# Editing a nanobody against an FMN-binding domain-containing protein

The target is an FMN-binding domain-containing protein from *Amedibacterium intestinale*.

Target sequence: MEGSAQVTQDNGEITTAKVILKDNKIQEVSIDETVADVDKTKKQLQNSYGMKQASSIGKEWYEQVLFFEDYVKTHGIENIKTDEKGKSVNEDLKTGCTIRVDTFIEAIKQAEMDAKNKK

Starting nanobody, numbered sequentially along the chain: QVQLVESGGGLVQAGGSLRLSCAASGAISRFHVVTWFRQAPGKEREFVAAVHTDLDEGTYLPSVKGRFTISRDNAKNTVYLQMSSLKPEDTAVYYCGGPSLSRTTGGKPLAYWGQGTQVTVSS

This is the structural model for those sequences.
Amino acid sequence: MEGSAQVTQDNGEITTAKVILKDNKIQEVSIDETVADVDKTKKQLQNSYGMKQASSIGKEWYEQVLFFEDYVKTHGIENIKTDEKGKSVNEDLKTGCTIRVDTFIEAIKQAEMDAKNKK
Amino acid sequence: QVQLVESGGGLVQAGGSLRLSCAASGAISRFHVVTWFRQAPGKEREFVAAVHTDLDEGTYLPSVKGRFTISRDNAKNTVYLQMSSLKPEDTAVYYCGGPSLSRTTGGKPLAYWGQGTQVTVSS
């Protein structure tokens, strides 16, 4: 069962989630985000997005998102807790992803609903 | 073209504070990352701090962590470096810069650096 959804942030950047569900569990997940006035996404920019040097864990946006995607495939999204800025407080997730994830979680929930609604 | 201009340097006694400013001639939000470097006479340029638009906190050279704070104010088109507990070894010319992702030329972001602002810490 495949689903997709987009969440538009206040700054106009768009988070896209795509999921594949099997037995009501997330088997695959893909997250990407647009950059205002740039024709490439944050994943497409890779290190050109420039987060790596400013990151406390020394990881670029796309690397942190890939870690988040793997985390979700293993643990689901239900136990991910976020602070008031939308960053995870889960210590295991924070080892590889310190960026805002609340919008990712919202987009995944909507993508799961989209997948289920296609019955 | 977008220029970055440093200001706020000066002479200060050890233990004092200064706030450096990095002002953009266009929207500072076009610089998804802004970095401060410093260079003392006869020494190599040294990374000081960086902040990214998607991150709340910056990263810092270990010797300045806890004393310096980098922040962004997009409304004023400015990035700040608040320096406190200054030491004579902080004496240097401070530069700000970073690539701009907006309207990339040839598919690569352009990088911009200012002329620098002198910080002198007397003992």
């Amino acid at each position: 069962m495949e689903g997709s959804a987009q969440v538009t942030q206040d700054n106009g950047e768009i988070t896209t989630a795509k999921v594949i569900l099997k037995d009501n569990k997330i088997q695959e997940v893909s997250i990407d985000e647009t950059v205002a006035d740039v024709d490439k996404t944050k994943k497409q920019l890779q290190n050109s997005y420039g987060m790596k040097q400013a990151s406390s864990i020394g990881k670029e946006w796309y690397e942190q998102v890939l870690f988040f995607e793997d985390y979700v495939k293993t643990h689901g999204i239900e136990n991910i807790k976020t602070d008031e800025k939308g960053k995870s407080v889960n210590e295991d997730l924070k080892t590889g992803c310190t960026i805002r994830v609340d919008t990712f979680i919202e987009a995944i929930k909507q993508a799961e609903m989209d997948a289920k609604n296609k019955k | 073209q977008v220029q970055l201009v440093e200001s706020g340097g000066g002479l200060v006694q050890a233990g004092g504070s200064l706030r450096l400013s990095c002002a953009a001639s266009g929207a500072i939000s076009r610089f998804h990352v802004v970095t401060w470097f410093r260079q003392a006479p006869g020494k190599e340029r040294e990374f000081v701090a960086a902040v990214h638009t998607d991150l709340d906190e910056g990263t810092y050279l270990p010797s300045v962590k806890g004393r310096f704070t980098i922040s962004r104010d997009n409304a004023k088109n400015t990035v700040y470096l608040q320096m406190s507990s200054l030491k004579p070894e902080d004496t240097a010319v401070y530069y700000c810069g970073g690539p701009s992702l907006s309207r990339t030329t040839g598919g690569k972001p352009l990088a911009y650096w200012g002329q620098g602002t002198q910080v002198t810490v007397s003992s």

All structures and changes in binding described here are computed predictions, not measurements.

## Trial 1

The model says L55→M + L101→V + S102→R greatly weakens the interface. In the starting binder, the first incumbent, CDR2 residue L55 rests against target M51, A54 and S55. In CDR3, L101 lies against target L45 and Y49, while S102 grazes target D37 and V38. The variant cannot be placed reliably on the target. Reshaping two hydrophobic contacts at once may be costly, but no single edit can be blamed.

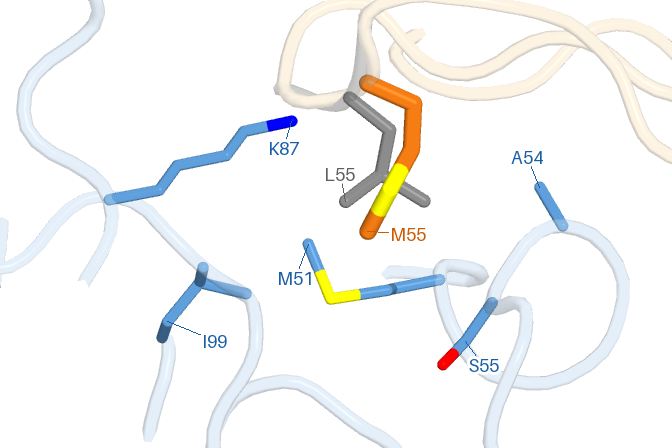
L55→M beside target M51, A54 and S55, with the old side chain gray, the new one orange and target residues blue. Throughout, dashed lines are the polar contacts of just the one model drawn; the text follows the consensus of the predictions, so the two can differ.

## Trial 2

Compared with the incumbent, T53→R is predicted to bind better. The CDR2 threonine only brushes target Y49, whereas arginine hydrogen-bonds to it and forms a salt bridge with target E13. These gains from a long, positive side chain appear to outweigh the like charge of nearby target K42. The variant becomes the incumbent.

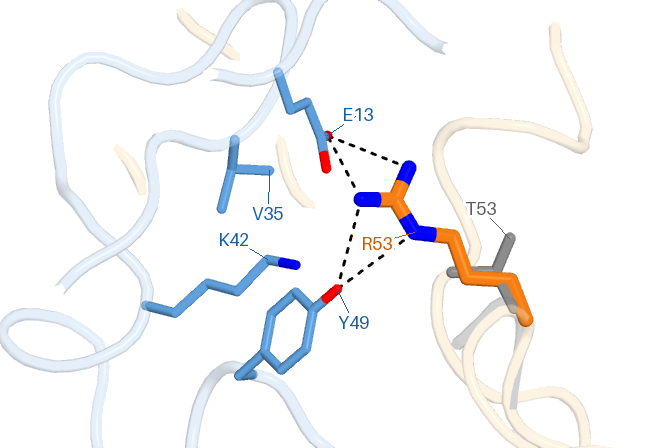
T53→R with target E13, V35, K42 and Y49.

## Trial 3

V33→I + D54→Y + D56→Y is likely a large setback for predicted binding. In the incumbent, CDR1 residue V33 touches target G50 and Q53. In CDR2, D54 forms a salt bridge with target K42 and a hydrogen bond with target Y49, while D56 pairs with target K85 and K87. The variant has no dependable binding geometry, plausibly because bulky, neutral tyrosines cannot replace those charge pairs. The incumbent stays.

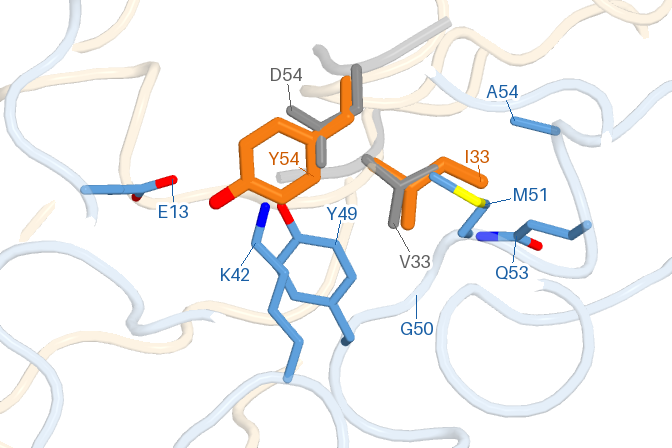
D54→Y and V33→I, laid onto the earlier design's pose, near target K42, Y49, G50 and Q53.

## Trial 4

V33→D + D56→P + L101→F is flagged for a large predicted loss of affinity. Aspartate at binder position 33 scarcely reaches target G50. P56 still lies against target K85 and K87 but has no charge to pair with them, and F101 loses leucine's steady contact with target L45 and Y49. Contacts suffer in all three loops, so any of the edits could contribute, and none is kept.

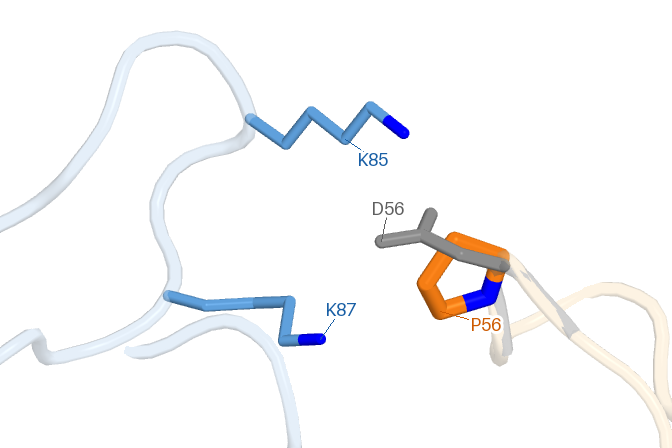
D56→P with target K85 and K87.

## Trial 5

The binder with V33→I + D54→N + G106→P is expected to bind far less tightly than the incumbent. Asparagine is close to D54 in size but lacks the charge that pairs with target K42. Isoleucine adds bulk beside target G50 and Q53, and proline restricts the CDR3 backbone where glycine skims target K40. Each is a possible cause, but the modelled complex is too uncertain to show new contacts. The incumbent stands.

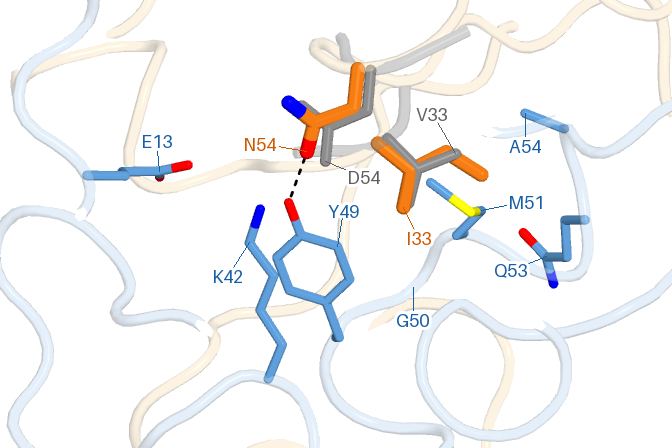
D54→N and V33→I near target K42, Y49, G50 and Q53.

## Trial 6

According to the model, T35→V + R53→K + P109→K leaves the interface about as strong as before. Binder K53 reproduces arginine's salt bridge to target E13 and hydrogen bond to target Y49, suggesting that either positive residue can serve. In CDR1, V35 gives up threonine's hydrogen bond to target Q53. In CDR3, K109 retains contact with target S48 and adds a hydrogen bond to the backbone of target N47. Gains and losses may cancel, and the incumbent is retained.

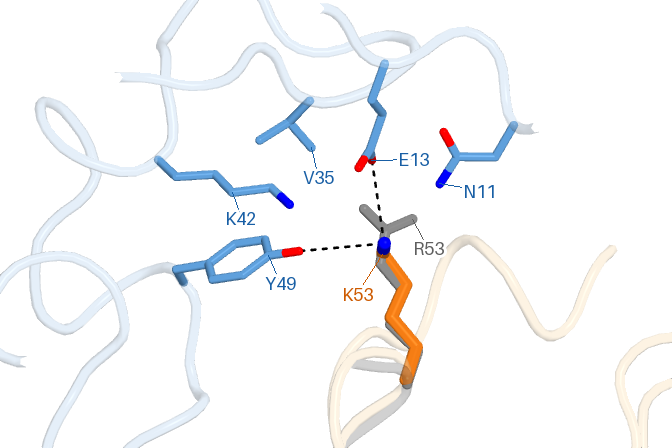
R53→K with target E13, K42 and Y49.

## Trial 7

Set against the incumbent, T35→Q + D56→W + E57→M is predicted to be far worse. Binder Q35 preserves the hydrogen bond to target Q53, and CDR2 position 57 makes only glancing contact with target A54 before and after. W56 leans on target K85 and K87 but forfeits the salt bridges. That loss is the most visible explanation, although the edits together also remove a second negative charge from CDR2. They are discarded.

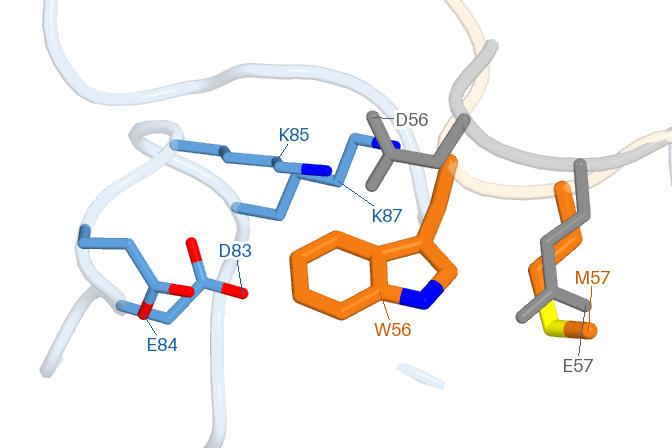
D56→W and E57→M with target D83, E84, K85 and K87.

## Trial 8

V33→I + H52→D + L101→I is likely a major step back in modelled binding. The incumbent's H52, in CDR2, hydrogen-bonds to the backbone of target Y49 and nestles against target Y49 and M51. Aspartate lacks both the ring and its hydrogen-bond donor. The isoleucines also reshape side chains facing target G50 and Q53 (position 33) and target L45 and Y49 (position 101). No reliable complex emerges, so the causes remain entangled and the incumbent stays.

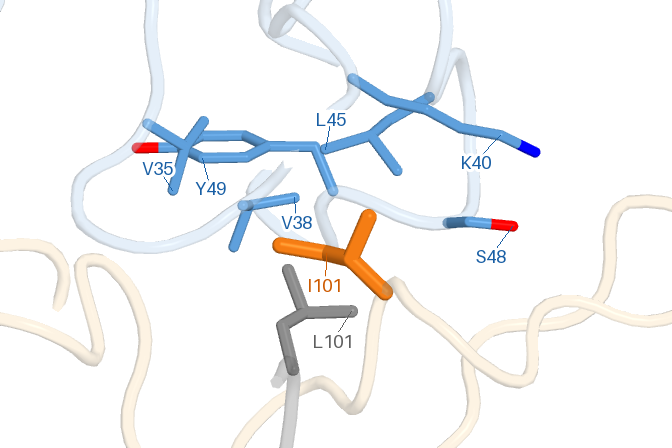
L101→I with target V38, L45, S48 and Y49.

## Trial 9

For D56→G + G106→P, the prediction flags a steep drop in affinity. Binder G56 loses the salt bridges to target K85 and K87, keeping only a faint touch on the latter. P106 sits more fully against target K40, but binder P109 loses contact with target S48. The missing charge fits the other replacements of D56, though altered loop flexibility may also matter. Neither edit is carried forward.

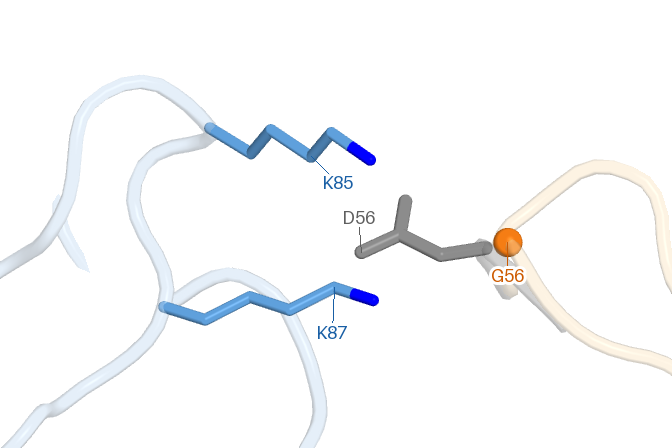
D56→G with target K85 and K87.

## Trial 10

With L55→I, the binder is expected to hold the target much less tightly than the incumbent does. Isoleucine meets the same target residues, M51, A54 and S55, and binder A50 even gains contact with target Q53. The contacts therefore do not explain the loss. Branching next to the backbone may suit this site poorly, a reminder that a conservative edit can still be costly. L55 stays.

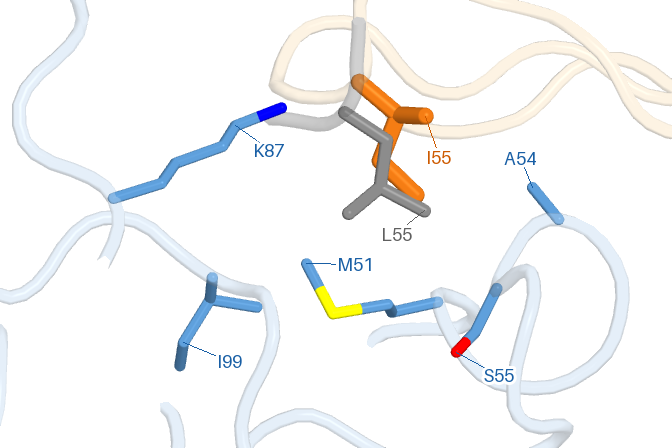
L55→I with target M51, A54, S55, K87 and I99.

## Trial 11

The model says V33→L + T104→R strengthens the interface. Binder L33 keeps valine's contact with target G50 but not with target Q53, and CDR3 position 104 has no stable target contact as either residue. The contacts offer no clear reason for the gain, and neither edit is tested alone. Both join R53 in the new incumbent.

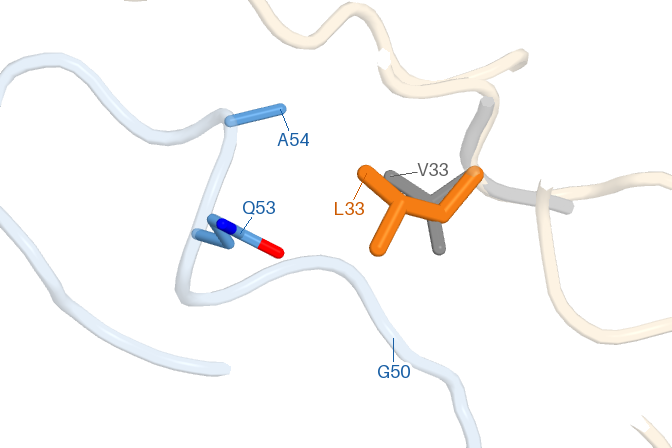
V33→L with target G50, Q53 and A54.

## Trial 12

Relative to the incumbent, L55→I + L101→I + R103→K is computed to bind far worse. In CDR3, I101 trades several light contacts for a firmer one with target V38. K103 keeps arginine's backbone-to-backbone hydrogen bond with target D37 and adds contact with target V38 and D39. I55 retains its neighbours, but binder A50 loses contact with target A54, and binder T59 with target S55. Since L55→I was damaging alone, it may account for much of the loss. The incumbent is unchanged.

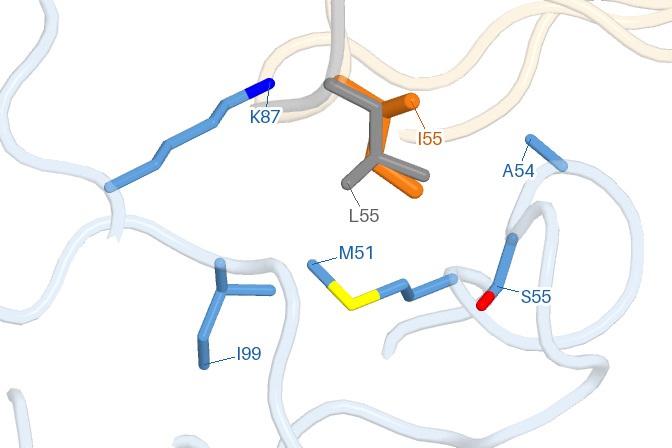
L55→I beside target M51, A54 and S55.

## Trial 13

I28→L is likely a wash for predicted binding. This CDR1 position makes no lasting contact with the target as either residue, which may be why exchanging these isomers matters so much less here than at binder position 55. The incumbent keeps I28.

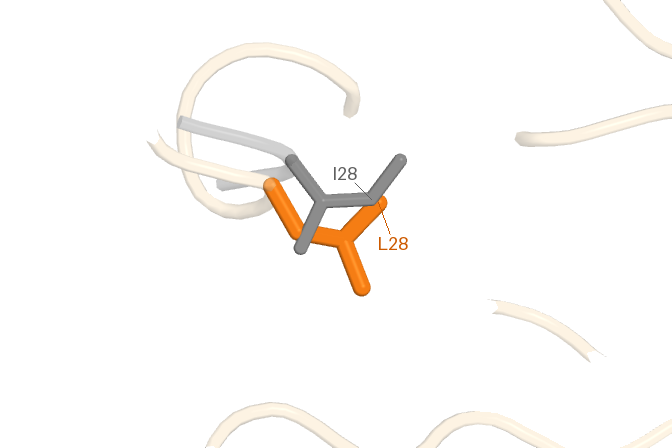
I28→L, with no target residue close enough to be drawn.

## Trial 14

I28→L + P99→E + A111→R is flagged for a predicted gain in affinity. None of these positions touches the target steadily before or after, and binder L33 loses its contact with target G50, so the contacts leave the gain unexplained. Because I28→L was neutral alone, the two CDR3 edits may be responsible, perhaps through loop shape, though a joint effect is possible. All three enter the incumbent.

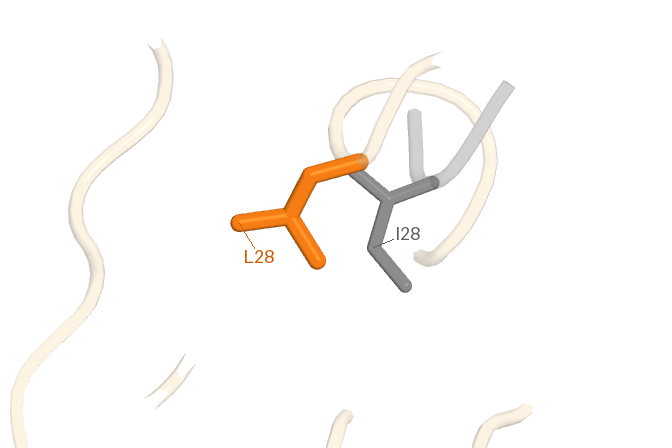
The I28→L site, with no target residue near enough to show.

## Trial 15

The binder carrying H52→W is predicted to bind far more weakly than the incumbent. Histidine fits against target Y49 and M51 and hydrogen-bonds to the backbone of the former, whereas the tryptophan variant has no trustworthy placement. Together with the aspartate variant in trial 8, this suggests that the site depends on histidine's particular size and hydrogen-bonding geometry. H52 stays.

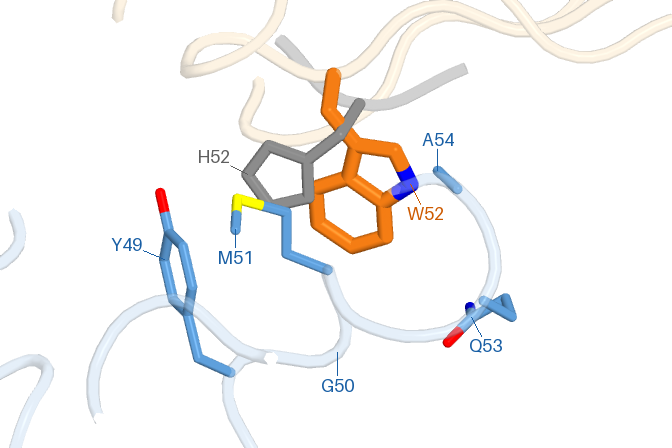
H52→W with target Y49, G50, M51, Q53 and A54.

## What the target wants from a binder

The best design is the incumbent from trial 14, carrying I28→L + V33→L + T53→R + P99→E + T104→R + A111→R. It is predicted to bind far better than the starting nanobody, and its interface is modelled with confidence.

Final sequence: QVQLVESGGGLVQAGGSLRLSCAASGALSRFHLVTWFRQAPGKEREFVAAVHRDLDEGTYLPSVKGRFTISRDNAKNTVYLQMSSLKPEDTAVYYCGGESLSRRTGGKPLRYWGQGTQVTVSS

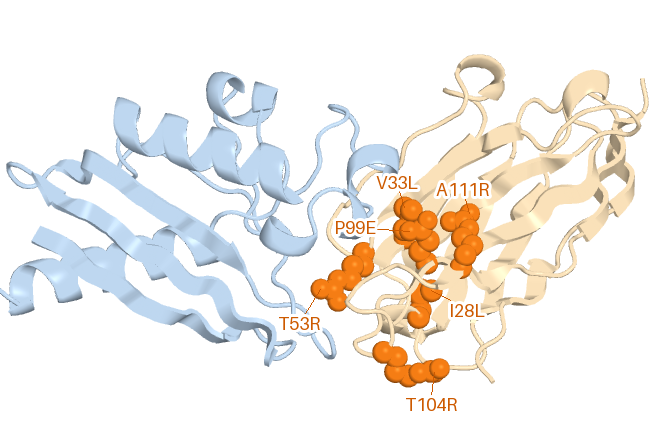
The whole final complex, with the target pale blue, the binder pale orange and side chains that differ from the start as orange spheres.

The predictions favor an interface centred on CDR2, with a close fit to the target stretch from Y49 to S55. Binder position 52 prefers histidine, for its compact ring and hydrogen bond, and position 55 prefers leucine even over isoleucine. Around them, the favored charges complement the target: a long positive side chain at binder position 53 for target E13, aspartate at 54 for target K42, and aspartate at 56 for target K85 and K87. The case for both aspartates is consistent but rests on combined edits.

Other contacts surround this core in the final model. Binder H32 and T59 hydrogen-bond to the backbones of target Y49 and Q53, respectively, and framework F47 also rests on target Q53. In CDR3, L101 meets target Y49, R103 engages target D37 and forms a salt bridge with target D39, G106 hydrogen-bonds to target K40, and P109 touches target S48.

The predictions argue against neutralizing binder D54 or D56 and against reshaping H52 or L55. They also counsel caution at L101, whose replacements appear only in much weaker combinations. They favor preserving that core while giving a loosely engaged position a complementary charge, and they leave room for gains at loop positions with little direct target contact.